# Fitting a nanobody to a charged patch on a PaaI family thioesterase

This site on a PaaI family thioesterase from a Syntrophomonadaceae bacterium mixes glutamates and arginines with nonpolar side chains, across strands and neighboring loops. A binder must cover the greasy patches without stripping water from charges and leaving them unpartnered.

Target sequence: MSEIENRGLEEELFNVLVEHNLQAPFYNMLGLKPTGLGKGWARYSLTLNRQHCNAQGIPHGGVIATMADTAMGNALGTMGIRPLTAELTLHLINSPQVGAQVVVEAEVVSTGSRLGFTKAIVTCEGRIVATAQGCFVNAGPVGP

Starting nanobody: EVQLVESGGGLVQAGGSLRLSCVASGITFPLLDMAWYRQPPGNERDWVATISLLAPFYADSVKGRFTVSRDNAKNTLYLQMNSLEPEDTATYYCWDWHRKIWGQGTLVTVSS

The predicted pose of the binder on its target:
């Protein structure tokens, strides 16, 4: 039974997006998991471990940035858009602890023929870890 | 121990309204990603609506008729159901995604 919730996507698109995510080498290296997909919306989770930390043992901001970028791009994917990151803005607010499950939600703000605009919020047990905004190039349709 | 308890179901005529509640107890952090699902008689459990930190999300079959909301002062999730149709007849369940728990369900019957 799949852990990834389908919130109203056509089954063909949902399956394509899920397959792309499960095969993504960078997501697998980080342990970044899709947990929900809906039209213009995506949710991912990651359980932090020591491999996600900087030299001081603090979770690396780049891991949080990757979570936001991934969720925002896949939110556009649910709209049938293959996204290429053009701009990512991240505000790191609170550092989560090693061992914590960190969750990101993203939604599409606006789309056009050339660009997609998104936002994301990253949390840990309801406490805000980060906020993000993204601008993506529309690289054409998501395809089989 | 965390528990979710739904209430507010019942028999209603087509075109009517009901408000469902899902009260959480034993929680150590607020309600976050919450959802309503429904199981029509003899069928699988279908997604109805989700509320998260961002915008709420609705199945096409209920969009414009149902509204999900959350009141963390009362640890309660709501589903306002308007313009009910016989096809809305089902047992309605709340789901807490973070805690991975279901409520026990509340039956809604919409008569024609």
């Amino acid at each position: 039974m799949s852990e990834i919730e389908n919130r109203g996507l056509e089954e063909e698109l949902f399956n394509v997006l899920v397959e792309h995510n499960l095969q993504a080498p960078f997501y697998n290296m980080l342990g970044l998991k899709p947990t929900g997909l809906g039209k213009g919306w995506a949710r991912y989770s990651l359980t932090l471990n020591r491999q996600h930390c900087n030299a001081q043992g603090i979770p690396h901001g780049g891991v949080i940035a990757t979570m936001a970028d991934t969720a925002m791009g896949n939110a556009l994917g649910t709209m049938g858009i293959r996204p290429l990151t053009a701009e990512l803005t991240l505000h790191l607010i609170n550092s989560p602890q090693v061992g914590a499950q960190v969750v990101v939600e993203a939604e599409v703000v606006s789309t056009g023929s050339r660009l997609g605009f998104t936002k994301a919020i990253v949390t840990c047990e309801g406490r805000i870890v980060a906020t993000a905004q993204g601008c993506f190039v529309n690289a054409g349709p998501v395809g089989p | 121990e965390v528990q979710l308890v739904e209430s507010g179901g019942g028999l209603v005529q087509a075109g009517g309204s009901l408000r469902l509640s899902c009260v959480a107890s034993g929680i150590t952090f607020p309600l976050l990603d919450m959802a309503w699902y429904r199981q029509p008689p003899g069928n699988e459990r279908d997604w109805v609506a989700t509320i998260s930190l961002l915008a709420p999300f609705y199945a096409d079959s209920v969009k414009g008729r149902f509204t999900v909301s959350r009141d963390n002062a009362k640890n309660t999730l709501y589903l306002q159901m308007n313009s009910l149709e016989p096809e809305d007849t089902a047992t309605y369940y709340c789901w807490d995604w973070h805690r991975k728990i279901w409520g026990q369900g509340t039956l809604v019957t919409v008569s024609s």

Residues are numbered sequentially along each chain, without an antibody numbering scheme. All structures and binding effects here are computed predictions, not experimental measurements.

The nanobody's CDR2 initially lies across the target's Arg7, Trp41, Glu105 and Ile121. CDR1 touches the target's Glu125 and Gly126 and pairs with its Arg43, while CDR3 covers its Val103. Each step makes replacements in the nanobody's best version so far, the incumbent, and only improvements carry forward.

## 1. S52G

Does S52G improve recognition of the target? No, predicted recognition worsens greatly. The binder's Ser52, in CDR2, hydrogen-bonds to the target's Glu105. Glycine has no hydroxyl, and the variant yields no reliable pose, suggesting that the bond matters in this setting.

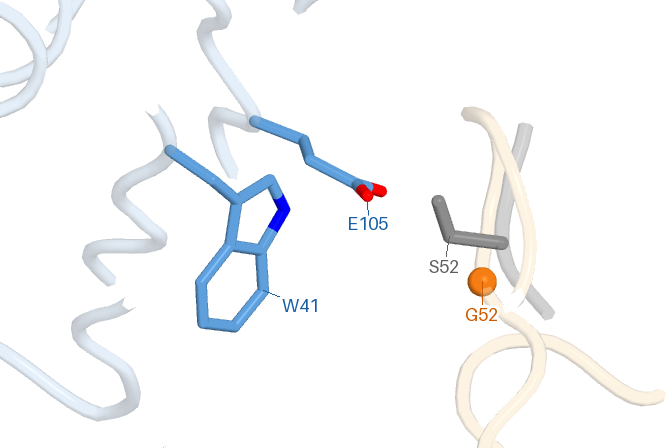
S52G beside the target's Trp41 and Glu105, with the old side chain gray, the new one orange and target residues blue. These views use one predicted model apiece and draw its polar contacts as dashes; only those that persist from model to model count as bonds in the text.

## 2. F57W

Relative to the incumbent, would F57W be expected to raise or lower binding? Lower it, most likely. Phe57, in CDR2, rests against the target's Arg7, Gly38 and Trp41. Tryptophan is also aromatic but may be too bulky here; no trustworthy pose is available to confirm that.

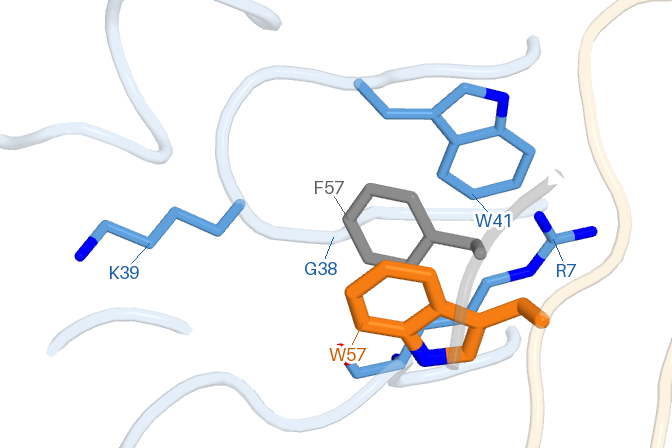
F57W with the target's Arg7, Gly38 and Trp41.

## 3. T50I

What's the likely effect of T50I? Likely a gain in binding, so Ile50 carries forward. Thr50, in CDR2, both touches and hydrogen-bonds to the target's Arg7. Isoleucine keeps only the packing, but the binder's Leu53 gains a backbone hydrogen bond to the target's Glu105. A small loop adjustment may repay the lost bond.

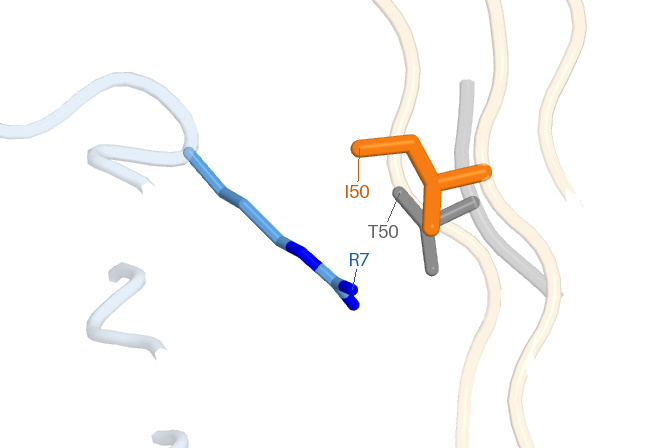
T50I beside the target's Arg7.

## 4. A55F/F57H

Good or bad for binding: A55F/F57H? Very bad, by prediction. Ala55, in CDR2, only grazes the target's Glu105 and Glu107, while Phe57 covers its Arg7, Gly38 and Trp41. The variant adds bulk near acids and makes the ring at 57 polar. It cannot be placed confidently, and this step alone cannot apportion blame.

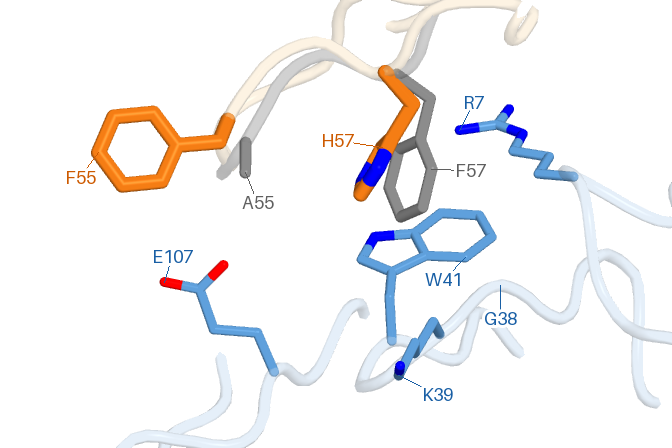
A55F/F57H laid onto the incumbent's pose, near the target's Arg7, Trp41 and Glu107.

## 5. F57H

Does F57H alone bring about stronger binding than the incumbent's? No, predicted binding weakens sharply, again without a dependable pose. Histidine's smaller, polar ring probably substitutes poorly for phenylalanine against the target's Arg7 and Trp41. This replacement could account for the previous loss, leaving A55F's own effect unknown.

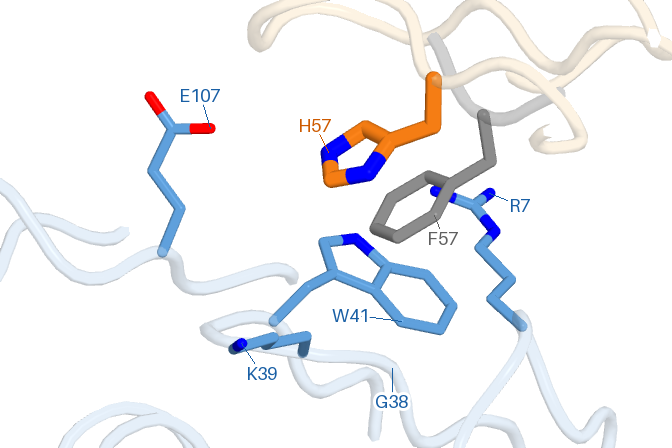
F57H with the target's Arg7, Gly38 and Trp41.

## 6. L54K

How does the L54K variant bind compared with the incumbent? Far more weakly, the prediction says. Leu54, in CDR2, lies against the target's Glu105, Ala106, Glu107 and Ile121, and its backbone hydrogen-bonds to Glu105. Lysine might pair with those acids, yet no convincing pose emerges. Leucine's compact, nonpolar shape seems to matter more.

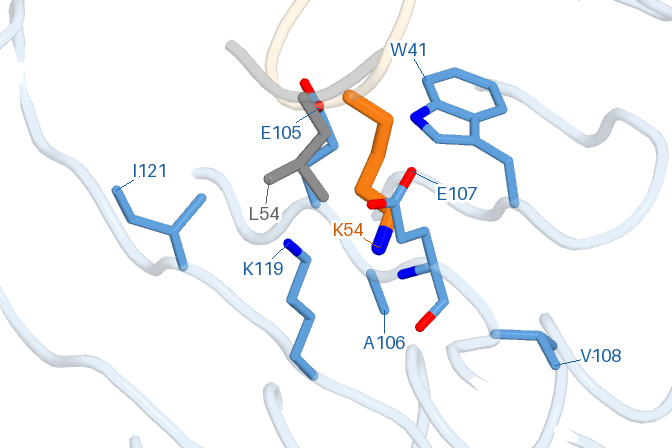
L54K laid onto the incumbent's pose, among the target's Glu105, Glu107, Lys119 and Ile121.

## 7. F57M

Does F57M confer improved recognition? No, modelled recognition worsens. Methionine keeps phenylalanine's contacts with the target's Arg7 and Trp41 but misses Gly38. The binder's Tyr37 gains a hydrogen bond to the target's Glu5, while its Leu53 loses the backbone bond to Glu105. A flexible chain apparently supports the loop less well than a flat ring.

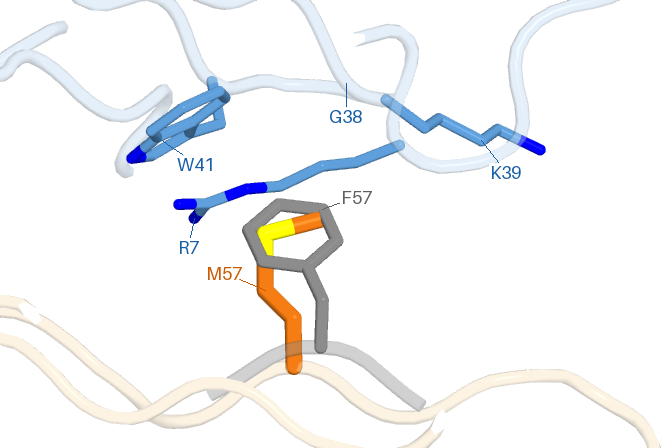
F57M with the target's Arg7, Gly38 and Trp41.

## 8. S52T

Would S52T be expected to raise or lower binding? Lower it considerably, most likely. Threonine retains the hydroxyl that Ser52 offers the target's Glu105, but no credible pose results. Its extra methyl may crowd the interface or turn the hydroxyl away.

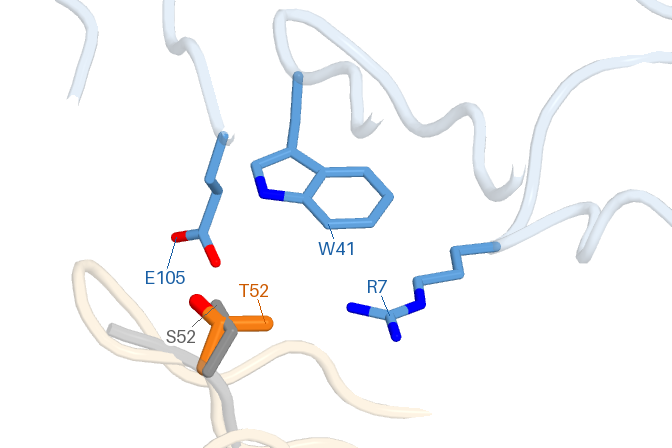
S52T laid onto the incumbent's pose, near the target's Arg7, Trp41 and Glu105.

## 9. H98Y

What's the likely effect of H98Y? Likely a gain, and Tyr98 joins Ile50 in the incumbent. Both rings at this CDR3 position contact the target's Val103. Elsewhere, the binder's Asp33 gains a salt bridge with the target's Arg7, and its Ser52 now meets Trp41. The larger ring may cover the valine better and subtly reseat the nanobody.

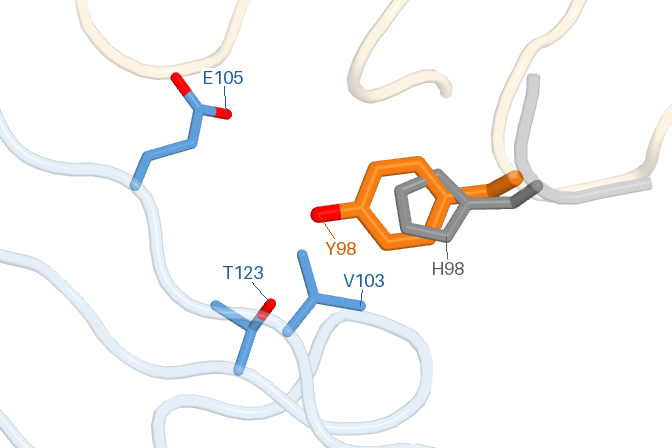
H98Y with the target's Val103, Glu105 and Thr123.

## 10. S52G

Good or bad for binding: S52G, now alongside Ile50 and Tyr98? The prediction is very bad. Ser52 touches the target's Trp41 and hydrogen-bonds to its Glu105, whereas glycine merely brushes Glu105. The binder's Leu53 also loses its packing against that glutamate, with no new contact to compensate.

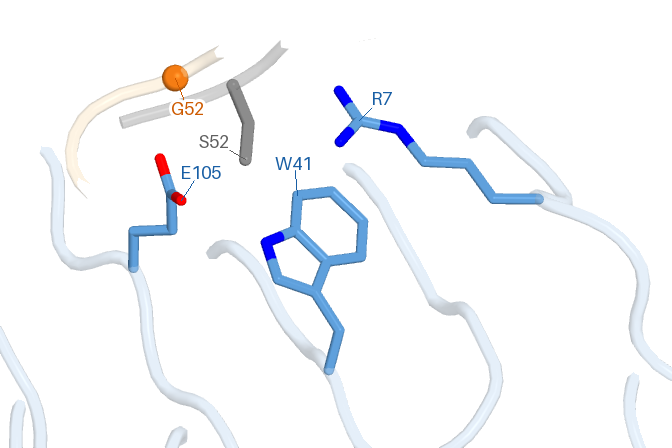
S52G with the target's Arg7, Trp41 and Glu105.

## 11. S52G/F57L

Does S52G/F57L bring about stronger binding? No, computed binding falls steeply, and the pose is uncertain. The pair removes both the hydroxyl facing the target's Glu105 and the ring against its Arg7, Gly38 and Trp41. S52G already harms this incumbent, so leucine's share is unclear from this step.

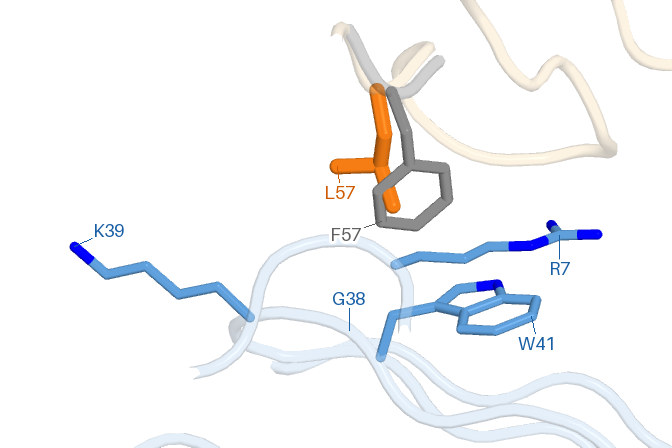
F57L, from the S52G/F57L variant laid onto the incumbent's pose, near the target's Arg7, Gly38 and Trp41.

## 12. F29V/L32K

How does the F29V/L32K variant bind compared with the incumbent? It is predicted to bind much more weakly. In CDR1, Phe29 covers the target's Glu125 and Gly126, while Leu32 scarcely reaches Gly126. Valine shortens the reach and lysine adds charge. No reliable pose forms, and either replacement could be responsible.

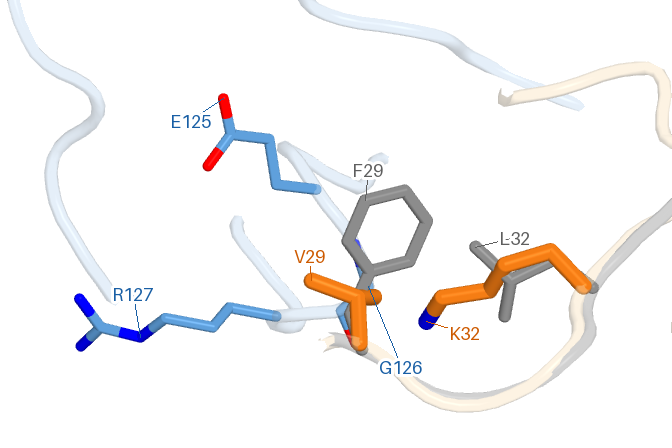
F29V/L32K laid onto the incumbent's pose, beside the target's Glu125, Gly126 and Arg127.

## 13. F57L

Does F57L alone improve recognition? No, predicted recognition deteriorates severely, leaving no clear pose. Leucine is nonpolar but lacks the flat face that Phe57 presents to the target's Arg7, Gly38 and Trp41. Hydrophobicity alone seems insufficient.

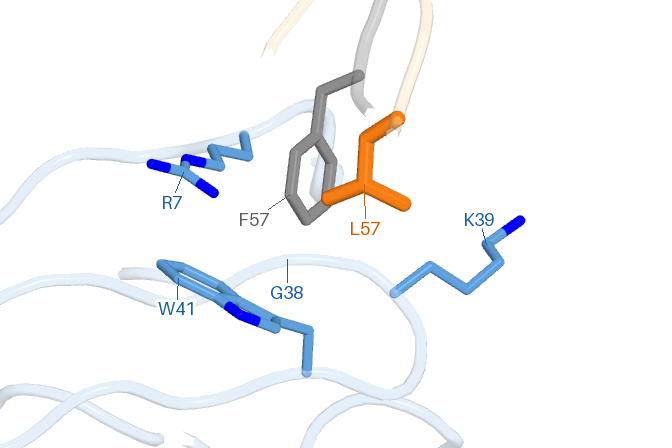
F57L with the target's Arg7, Gly38 and Trp41.

## 14. S52K

Would S52K be expected to raise or lower binding? Lower it greatly, most likely. Lysine could in principle turn serine's hydrogen bond with the target's Glu105 into a salt bridge, but the variant cannot be confidently placed. The space beside the target's Trp41 is probably too tight.

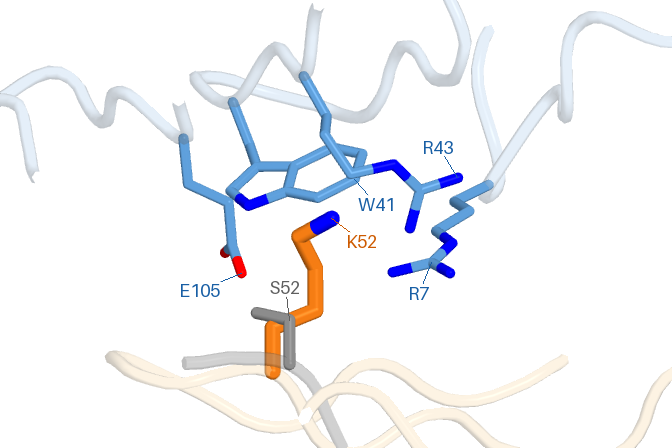
S52K laid onto the incumbent's pose, among the target's Arg7, Trp41, Arg43 and Glu105.

## 15. L54Y

What's the likely effect of L54Y? Likely a large loss in binding. Tyrosine yields no dependable pose to replace leucine's fit against the target's Glu105, Ala106, Glu107 and Ile121. Like lysine, it is longer and has a polar tip, which may not suit this spot.

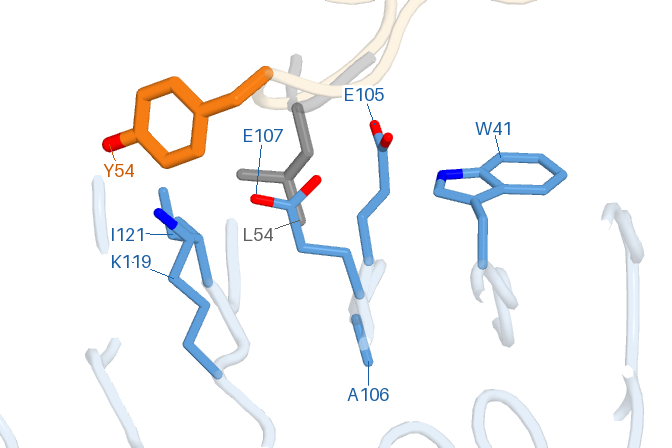
L54Y with the target's Glu105, Ala106, Glu107 and Ile121.

## 16. F29M

Good or bad for binding: F29M? Bad, as modelled. Methionine maintains the contact with the target's Glu125 but loses Gly126. Phenylalanine's broad ring probably covers this loop more fully.

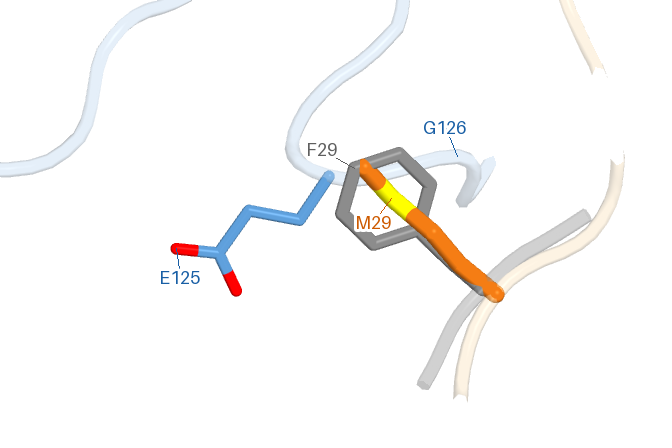
F29M beside the target's Glu125 and Gly126.

## 17. S52W

Does S52W bring about stronger binding? No, predicted binding weakens drastically, with no trustworthy pose. Tryptophan is unlikely to fit where serine sits between the target's Trp41 and Glu105, consistent with the threonine and lysine results.

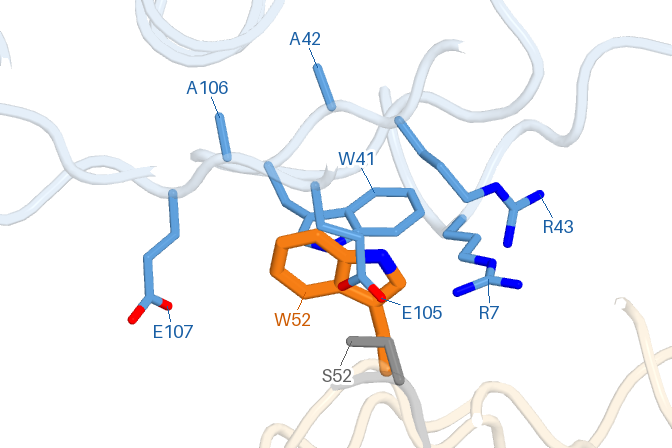
S52W laid onto the incumbent's pose, near the target's Trp41, Arg43 and Glu105.

## 18. I50T/S52G

How does the I50T/S52G variant bind compared with the incumbent? More tightly, by prediction, so both replacements are kept. Thr50 restores the hydrogen bond to the target's Arg7, while Gly52 gives up serine's Trp41 contact and Glu105 bond. The binder's Leu32, Trp47 and Leu53 gain packing against the target's Glu125, Gly8 and Thr123, respectively. Its Leu53 loses packing on Glu105, Leu54 its backbone bond to Glu105, and Phe57 its Gly38 contact.

This variant differs from that of step 10 only by Thr50, and from that of step 1 only by Tyr98. Glycine therefore appears to need both, perhaps because together they support a slightly shifted fit. Serine is untested with that pair, so glycine's own contribution is unknown.

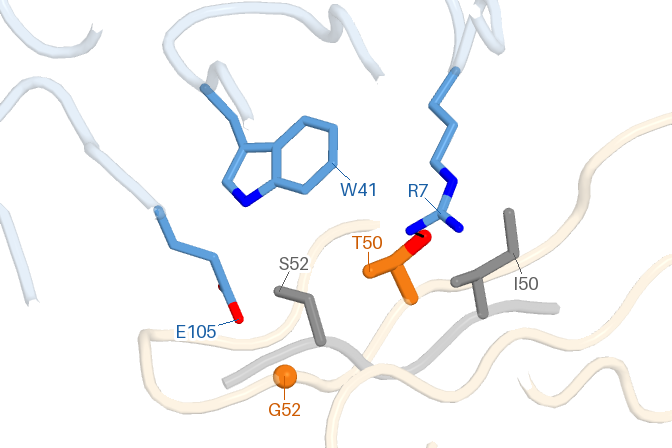
I50T/S52G with the target's Arg7, Trp41 and Glu105.

## Which design comes out best?

The step 18 design does, differing from the start by S52G/H98Y. It is predicted to bind far better than the starting nanobody, with moderate confidence in its interface.

Final nanobody: EVQLVESGGGLVQAGGSLRLSCVASGITFPLLDMAWYRQPPGNERDWVATIGLLAPFYADSVKGRFTVSRDNAKNTLYLQMNSLEPEDTATYYCWDWYRKIWGQGTLVTVSS

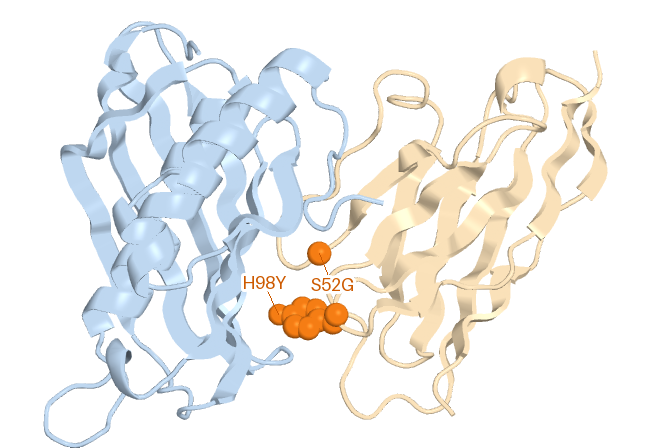
The final complex, with the target pale blue, the binder pale orange and side chains that differ from the start as orange spheres.

## What does this target want from a binder?

The predictions favor shaped nonpolar contacts surrounded by polar partners. They prefer the binder's Phe57 against the target's Arg7 and Trp41, Leu54 against Ala106 and Ile121, and Phe29 against the Glu125 loop. Tyr98 suits the target's Val103 and, in the final model, hydrogen-bonds to its Thr123.

In that model the binder's Asp33 pairs with the target's Arg7 and Arg43, although it lies near the like-charged Glu105. The binder's Tyr37 and Trp95 hydrogen-bond to Glu5, its CDR2 backbone bonds to Glu105 and Glu107, and its Trp97 covers Thr35, Arg43 and Val103. These side chains are never varied, so their importance is inferred from contacts.

The predictions favor a small residue at binder position 52, chosen together with positions 50 and 98: serine alongside Ile50, or glycine with both Thr50 and Tyr98. They disfavor anything larger than serine there, swapping either phenylalanine, longer polar side chains at 54, and lysine at 52 or 54 despite the nearby glutamates.